# Mutating a nanobody against thioredoxin

The target is thioredoxin from an unclassified Coraliomargarita.

Target sequence: MKNIHHIQSASELDTIIQHSTQPVVVDYWAPWCGPCKALNPILESAADELGDEAIIAKVNIDEHPQLARKNDVGSIPTLFYFNKGRIRHRSTGITDRSGIVTRVRSYATASEPQAV

Starting nanobody, numbered sequentially along the chain: QVQLVESGGGLVQAGGSLRLSCAASGRSLIYATMGWFRQAPGKERESVAAIVWSDGTTHYADSVKGRFTISRDNSKNTVYLQMNSLKPEDTAVYYCAAAIMETAGSPYMRFYWGQGTQVTVSS

Predicted structure:
């Protein structure tokens, strides 16, 4: 089961970012964007590997252009990596599955509260 | 490096029509999607219509379907927005936009915006 959310509102996105206990990856995309379509299966593969380790939120910029503008999204696809409500990284363009997974896992441990 | 110049805005009575034009220069549009966004006073910018340059595929906001038509002229690097049955609610600054890949296989598309053209629909 993939943990992928198609965002319907700015408040939904904010709730996911602020209240999730795991990292959140936000993908800004559009249906007419070729590189975005190429990223989609890569993102799905990363979501399959990560399972409950992360939440993926997809923001269609045709439906939410003001969200994209507020976050200074000048190119698509653009990925934002959040952990515990804080931005850790952003990247533009297609990236591979292992890059996404490694970043999510790295940011999940960057502010870890305790060792095992 | 990409310039987008809008024209065709103005004042029109409700029920009337206007045709917006947006001429692009500075780059090939073969890997582009072009379109229109609008922003009414006190409101956030919203998408209106888009056209994929290579195959002519179009997309429309629900609020304009059946009234607005986007088209392109390949020889002039120009996109048009034909706006019919205009309503006061269509009053806004209309911005031409382009999302462009530099080459085939580019990992992203970059956005470019025009300066905007005012459309005012009076009742």
């Amino acid at each position: 089961m993939k943990n992928i959310h198609h965002i319907q509102s700015a408040s939904e996105l904010d709730t996911i970012i602020q209240h999730s206990t795991q990292p959140v990856v936000v993908d800004y995309w559009a249906p007419w964007c070729g590189p975005c379509k190429a990223l989609n299966p890569i993102l799905e593969s990363a979501a399959d590997e990560l399972g409950d380790e992360a939440i993926i939120a997809k923001v269609n910029i045709d439906e939410h252009p003001q969200l994209a503008r507020k976050n200074d999204v000048g190119s698509i696809p653009t990925l934002f990596y959040f952990n515990k409500g804080r931005i850790r990284h952003r990247s533009t363009g297609i990236t591979d599955r292992s890059g996404i997974v490694t970043r999510v896992r790295s940011y999940a441990t960057a502010s870890e509260p305790q060792a095992v | 490096q990409v310039q987008l110049v809008e024209s065709g805005g103005g004042l029109v009575q409700a029920g009337g029509s206007l045709r917006l034009s947006c001429a692009a220069s500075g780059r090939s549009l073969i890997y582009a999607t072009m379109g229109w966004f609008r922003q009414a006073p006190g409101k956030e910018r919203e998408s209106v219509a888009a056209i994929v340059w290579s195959d002519g595929t179009t997309h429309y906001a629900d609020s304009v379907k059946g009234r607005f038509t986007i088209s392109r002229d390949n020889s002039k690097n120009t996109v048009y927005l034909q706006m019919n049955s205009l309503k006061p609610e269509d009053t806004a600054v209309y911005y031409c936009a382009a999302a462009i890949m530099e080459t085939a296989g580019s990992p992203y598309m970059r956005f470019y915006w025009g300066q905007g053209t005012q459309v005012t629909v009076s009742s």

Every structure and outcome here comes from computation, and none from measurement.

Candidate 1 applies A99M+P107Q+M109T to the starting nanobody, our first template. In its CDR3 loop, Ala99 touches target Trp32, Pro107 lies against target Gly93 and Ile94, and Met109 meets target Trp32, Cys33 and Pro35. Computed binding goes down sharply. The complex cannot be modelled reliably, so there are no new contacts to inspect. Threonine may be too short to replace methionine, though either other mutation could be responsible.

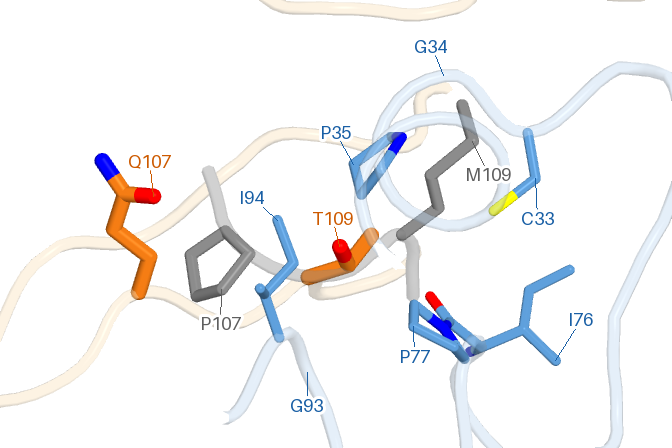
M109T and P107Q near target Cys33, Pro35 and Ile94, with old side chains in gray, new ones in orange and target residues in blue. Each close-up shows one of several predicted models, with close polar atoms joined by dashes; some don't hold up in repeat predictions, and the text doesn't count them.

Candidate 2 is R110K+F111H. Arg110 only grazes target Gly74 and Ser75, while Phe111 nestles among target Trp32, Ile61, Gly74, Ser75 and Ile76. Computed binding goes down, and the nanobody's placement becomes uncertain. Since lysine keeps the positive charge, the likelier cause is polar histidine facing a largely hydrophobic patch.

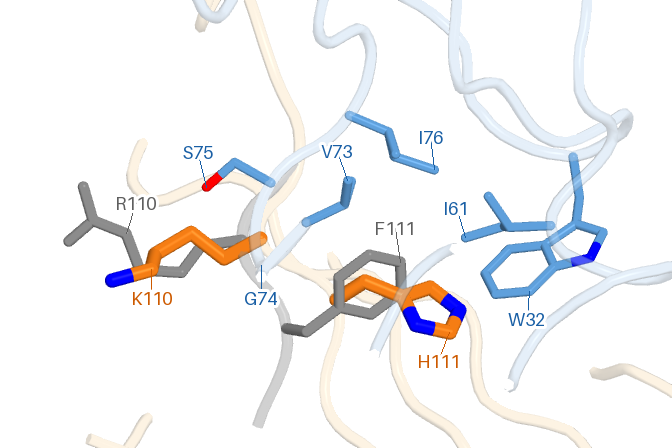
F111H and R110K beside target Trp32, Ile61 and Gly74 to Ile76.

Candidate 3 combines A50L+P107V+F111L. Ala50 in CDR2 has no consistent partner, Pro107 rests on target Gly93 and Ile94, and Phe111 occupies the hydrophobic patch. Computed binding goes up sharply, making this the template. Leu50 reaches target Trp32, and Val107 keeps proline's contacts, including a backbone hydrogen bond with target Ile94. Leu111 releases target Trp32 and Ser75 but holds Ile61, Ile76 and a backbone hydrogen bond with Gly74. Added packing at 50 and an easier fit at 111 may both contribute.

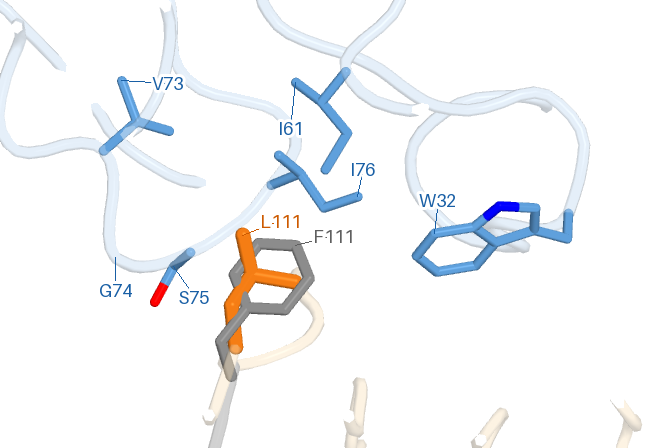
F111L among target Trp32, Ile61, Gly74 and Ile76.

Candidate 4 carries T33A+L50I+L111F. Thr33 in CDR1 and Leu50 both touch target Trp32, and Leu111 sits against target Ile61, Gly74 and Ile76. The result is a drop in computed binding. Ala33 and Ile50 still meet target Trp32, and Phe111 regains its earlier contacts. Lost contacts therefore don't explain the drop, and touching more of the target is evidently no guarantee of improvement.

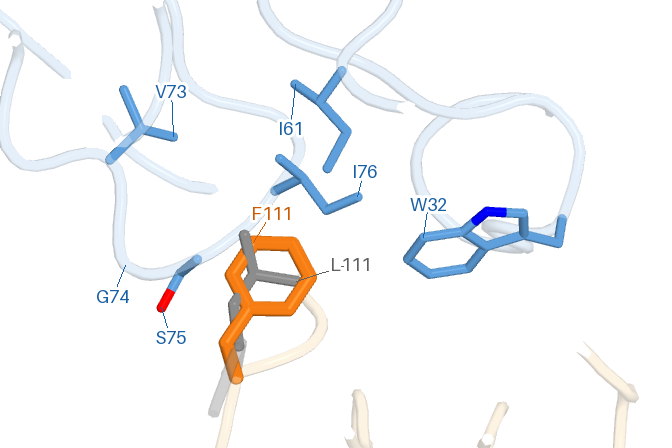
L111F with target Trp32, Ile61, Ser75 and Ile76.

Candidate 5 makes L50R+V107I+Y108T. On the target, Leu50 touches Trp32, Val107 touches Gly93 and Ile94, and Tyr108 touches Ser75 and Thr92. Computed binding holds about level, and the template stays. Arg50 keeps target Trp32 and adds a salt bridge to Asp62, Ile107 behaves like valine, and Thr108 retains only target Thr92. Gains and losses may cancel, or each change may matter little.

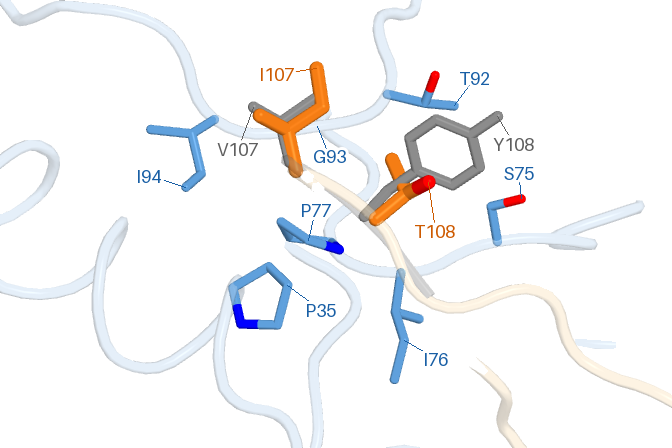
V107I and Y108T alongside target Ser75, Thr92, Gly93 and Ile94.

Candidate 6 is T33W+L50V+Y108V. Thr33 and Leu50 share target Trp32, while Tyr108 leans on target Ser75 and Thr92. Computed binding falls steeply, and no dependable arrangement of the two proteins emerges. A bulky tryptophan at 33 might crowd target Trp32, but the two valines cannot be ruled out.

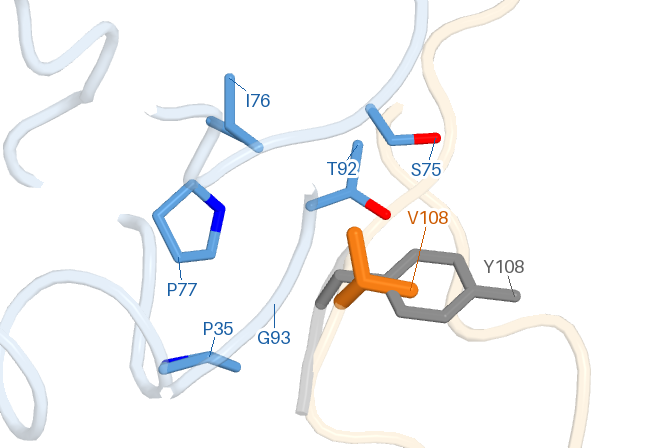
Y108V near target Ser75, Pro77 and Thr92.

Candidate 7 brings L50P+Y108F+L111G. Leu50 contacts target Trp32, Tyr108 contacts target Ser75 and Thr92, and Leu111 covers target Ile61 and Ile76. Down goes computed binding, by a wide margin, leaving the interface unresolved. Glycine offers the hydrophobic patch no side chain, and proline may distort the nanobody strand around position 50. Either seems more disruptive than removing tyrosine's hydroxyl.

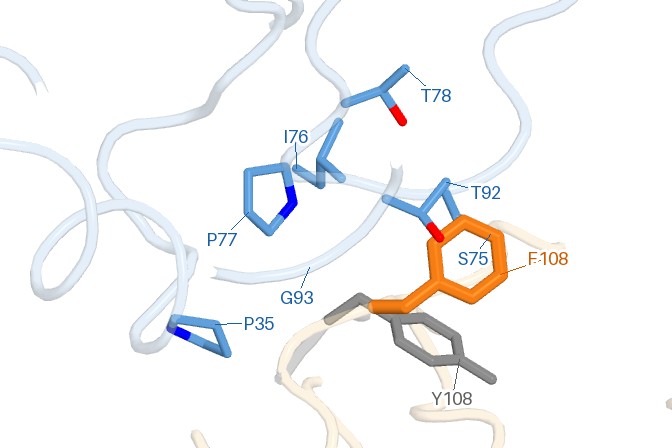
Y108F beside target Ser75, Pro77 and Thr92.

Candidate 8 pairs A99R+S106N. Ala99 sits against target Trp32, and Ser106 just brushes target Pro35. Computed binding goes far down, with no trustworthy model of the complex. Together with the methionine in candidate 1, this suggests that position 99 has little room for a long side chain.

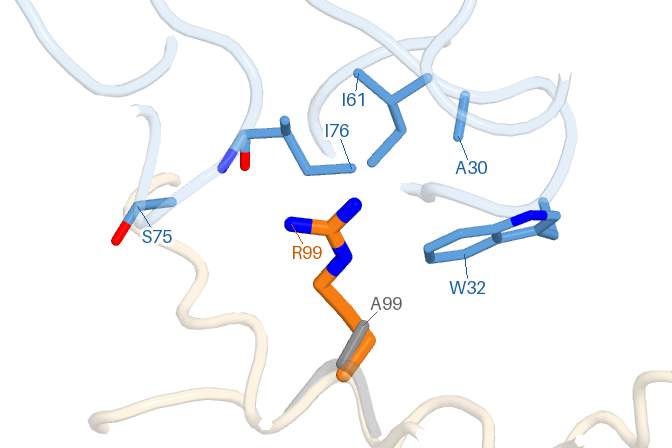
A99R, with the variant laid onto the earlier design's pose, near target Trp32, Ile61 and Ile76.

Candidate 9 introduces T33P+S54R+Y108S. Thr33 touches target Trp32, Ser54 in CDR2 has no regular contact, and Tyr108 lies on target Ser75 and Thr92. Computed binding goes up, and all three mutations enter the template. Pro33 stays on target Trp32 as Leu50 eases off it, Arg54 finds no lasting partner, and Ser108 only skims the surface. The nanobody's Glu102 gains a hydrogen bond to target Ser75, perhaps because removing the tyrosine ring opens access to it.

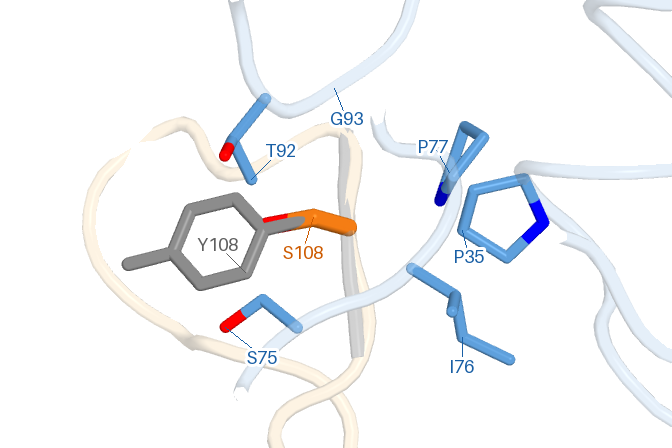
Y108S with target Ser75, Pro77 and Thr92.

Candidate 10 is L50F+V107F. Leu50 now only grazes target Trp32 and Asp62, while Val107 rests on target Gly93 and Ile94. A large fall in computed binding follows. Phe50 reaches target Trp32, and Phe107 trades target Gly93 for Pro35. Meanwhile the nanobody's Pro33, Phe37 and Arg45 lose their packing against target Trp32, Pro65 and Arg69, respectively. The added rings may shift the whole nanobody out of position.

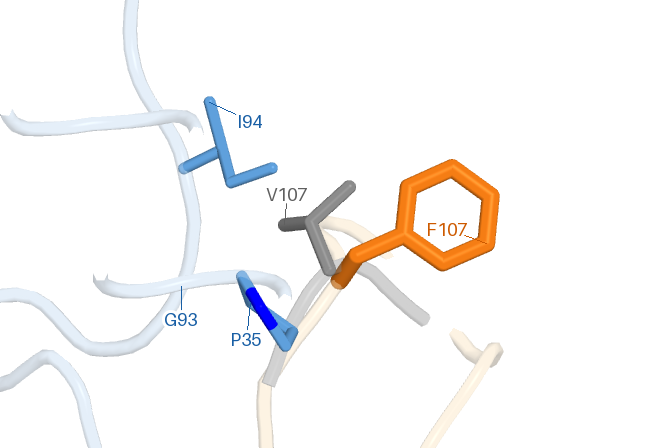
V107F against target Pro35, Gly93 and Ile94.

Candidate 11 combines V107G+R110Q+L111F. Val107 covers target Gly93 and Ile94, Arg110 brushes target Gly74 and Ser75, and Leu111 fills the hydrophobic patch. Computed binding drops sharply. Gln110 hydrogen-bonds to the backbone of target Gly74, and Phe111 reaches target Trp32 again. However, Gly107 keeps only its backbone hydrogen bond, and Glu102 loses its bond to target Ser75. Reduced packing and a floppier loop plausibly outweigh the additions.

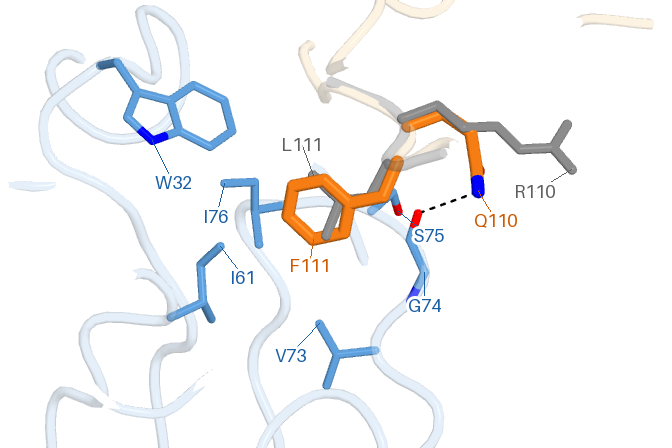
L111F and R110Q near target Trp32, Gly74 and Ser75.

Candidate 12 makes W53Y+R110K. Trp53 in CDR2 has no stable contact, and Arg110 lightly touches target Gly74 and Ser75. Up goes computed binding, and this becomes the template. Tyr53 settles against target Trp32, while Lys110 remains as peripheral as arginine. The new aromatic contact is the likelier explanation, although neither mutation is tested alone.

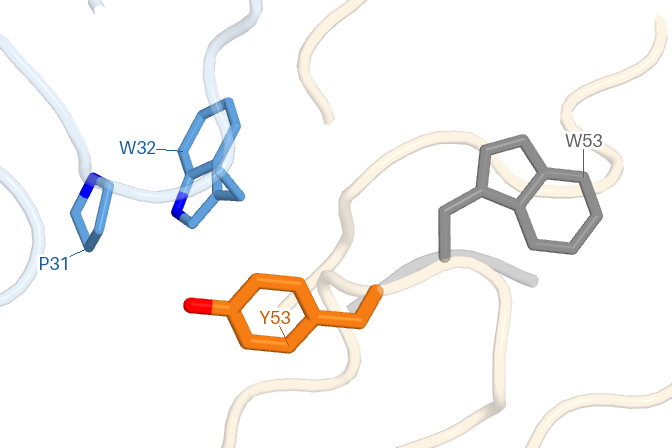
W53Y, with the old binder laid onto the new pose, beside target Pro31 and Trp32.

Candidate 13 carries L50F+A99P+S106K. In this template Leu50 leans on target Asp62, Ala99 meets target Trp32, and Ser106 skims target Pro35 and Ile94. Computed binding goes down steeply, and the model gives no reliable placement. Proline could bend the base of CDR3, and phenylalanine at 50 again accompanies a large loss, but the cause remains open.

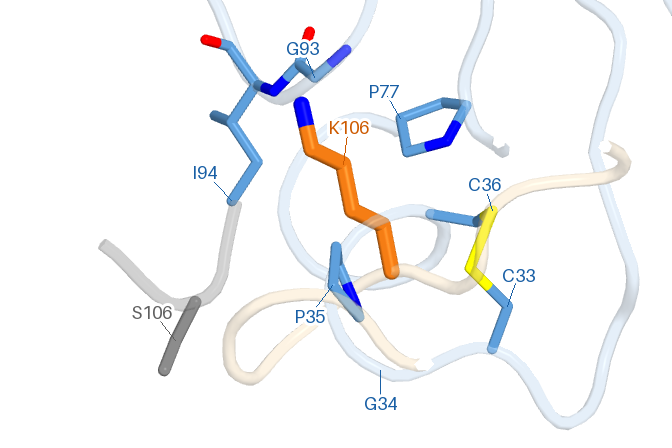
S106K, with the variant laid onto the earlier design's pose, near target Pro35 and Ile94.

Candidate 14 is S108F+L111F. Ser108 makes glancing contacts around target Ser75 and Thr92, and Leu111 sits on target Ile61, Gly74 and Ile76. The pair sends computed binding far down. Phe108 lies against target Ser75 and Thr92, and Phe111 adds target Trp32 and Ser75, but the nanobody's framework Trp113 loses target Arg69. Extra bulk in CDR3 may keep neighboring parts of the interface from seating well.

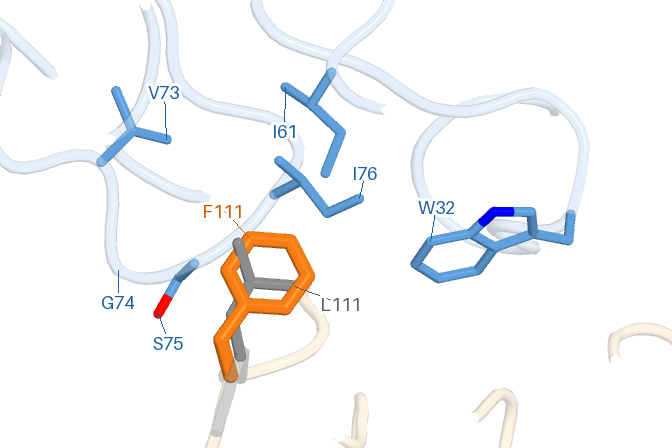
L111F amid target Trp32, Ile61 and Gly74 to Ile76.

Candidate 15 brings S108Y+K110D+L111I. Ser108 and Lys110 both pass lightly over target Ser75, while Leu111 contacts target Ile61, Gly74 and Ile76. Computed binding declines. Tyr108 meets target Thr92 and Asp110 hydrogen-bonds to target Ser75, but Ile111 no longer reaches target Ile61. Isoleucine branches closer to the backbone than leucine, a shape that may suit this patch less well.

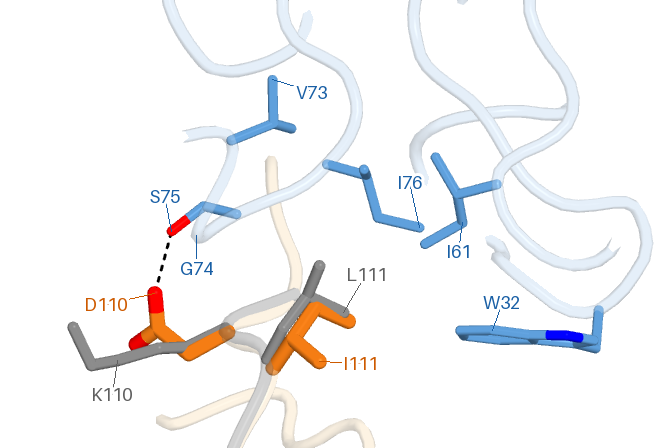
L111I and K110D with target Ile61, Gly74, Ser75 and Ile76.

Candidate 16 pairs K110R+L111D. Lys110 grazes target Gly74 and Ser75, and Leu111 covers target Ile61 and Ile76. Computed binding plunges, and the bound arrangement is uncertain. Earlier templates accommodate arginine at 110, so suspicion falls on aspartate, whose charge would be costly to bury against two isoleucines.

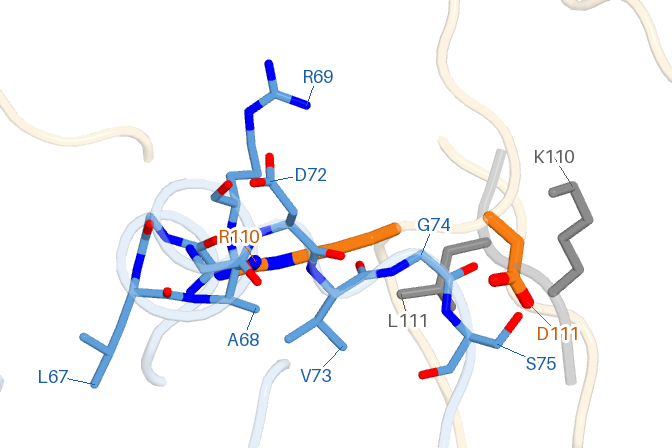
L111D and K110R, with the variant laid onto the earlier design's pose, near target Arg69, Val73 and Gly74.

Candidate 17 introduces L50Y+Y53T+V107L. Leu50 touches target Asp62, Tyr53 touches target Trp32, and Val107 touches target Gly93 and Ile94. Computed binding moves down. Tyr50 picks up target Trp32, but Thr53 and its neighbor Val52 both let go of it. Leu107 swaps target Gly93 for Pro35, as phenylalanine does in candidate 10. Either rearrangement could account for the loss.

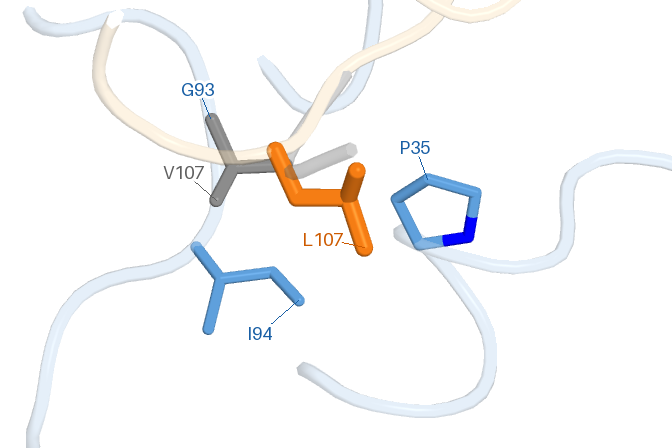
V107L beside target Pro35, Gly93 and Ile94.

Candidate 18 is Y53P+M101V+S106M. Tyr53 rests on target Trp32 and Met101 on target Pro35, while Ser106 brushes target Pro35 and Ile94. Computed binding goes down. Met106 reaches target Gly93 and Thr95, but Pro53 and Val101 have no steady partners, and framework Ser47 loses its hydrogen bond to the backbone of target Asp62. New contacts at the edge apparently cannot repay those losses.

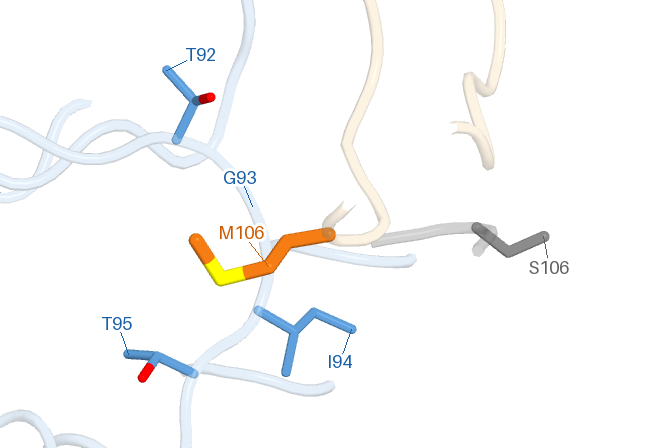
S106M, with the old binder laid onto the new pose, near target Gly93, Ile94 and Thr95.

The best design overall is candidate 12, whose computed binding is far above that of the starting nanobody and whose interface is predicted with confidence. It carries T33P+A50L+W53Y+S54R+P107V+Y108S+R110K+F111L.

Final sequence: QVQLVESGGGLVQAGGSLRLSCAASGRSLIYAPMGWFRQAPGKERESVALIVYRDGTTHYADSVKGRFTISRDNSKNTVYLQMNSLKPEDTAVYYCAAAIMETAGSVSMKLYWGQGTQVTVSS

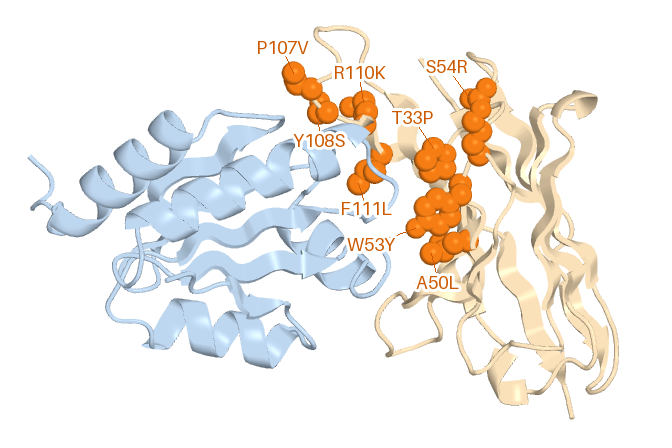
The final complex, with the target in pale blue, the nanobody in pale orange and side chains that differ from the start as orange spheres.

Because mutations always arrive in groups, the preferences at single positions are inferences. The predictions favor surrounding target Trp32 with the nanobody's Pro33, Val52, Tyr53, Ala99 and Met109, while Met101 and Met109 cover target Pro35. CDR3 is anchored by backbone hydrogen bonds from positions 107, 109 and 111 to target Ile94, Ile76 and Gly74. Framework residues Phe37, Glu44, Arg45, Ser47 and Trp113 hold the target's stretch from Asp62 to Lys70, including a salt bridge from Glu44 to target Lys70.

For side chains, the predictions favor leucine at 111, valine or perhaps isoleucine at 107, tyrosine at 53, alanine at 99 and serine at 108. Leucine suits position 50, where arginine also seems tolerated. They disfavor polar or charged residues at 111, glycine at 107 or 111, and aromatic rings at 50, 107, 108 or 111, even when those rings add contacts. In these models, the target rewards moderately sized hydrophobic side chains that fit without disturbing their neighbors.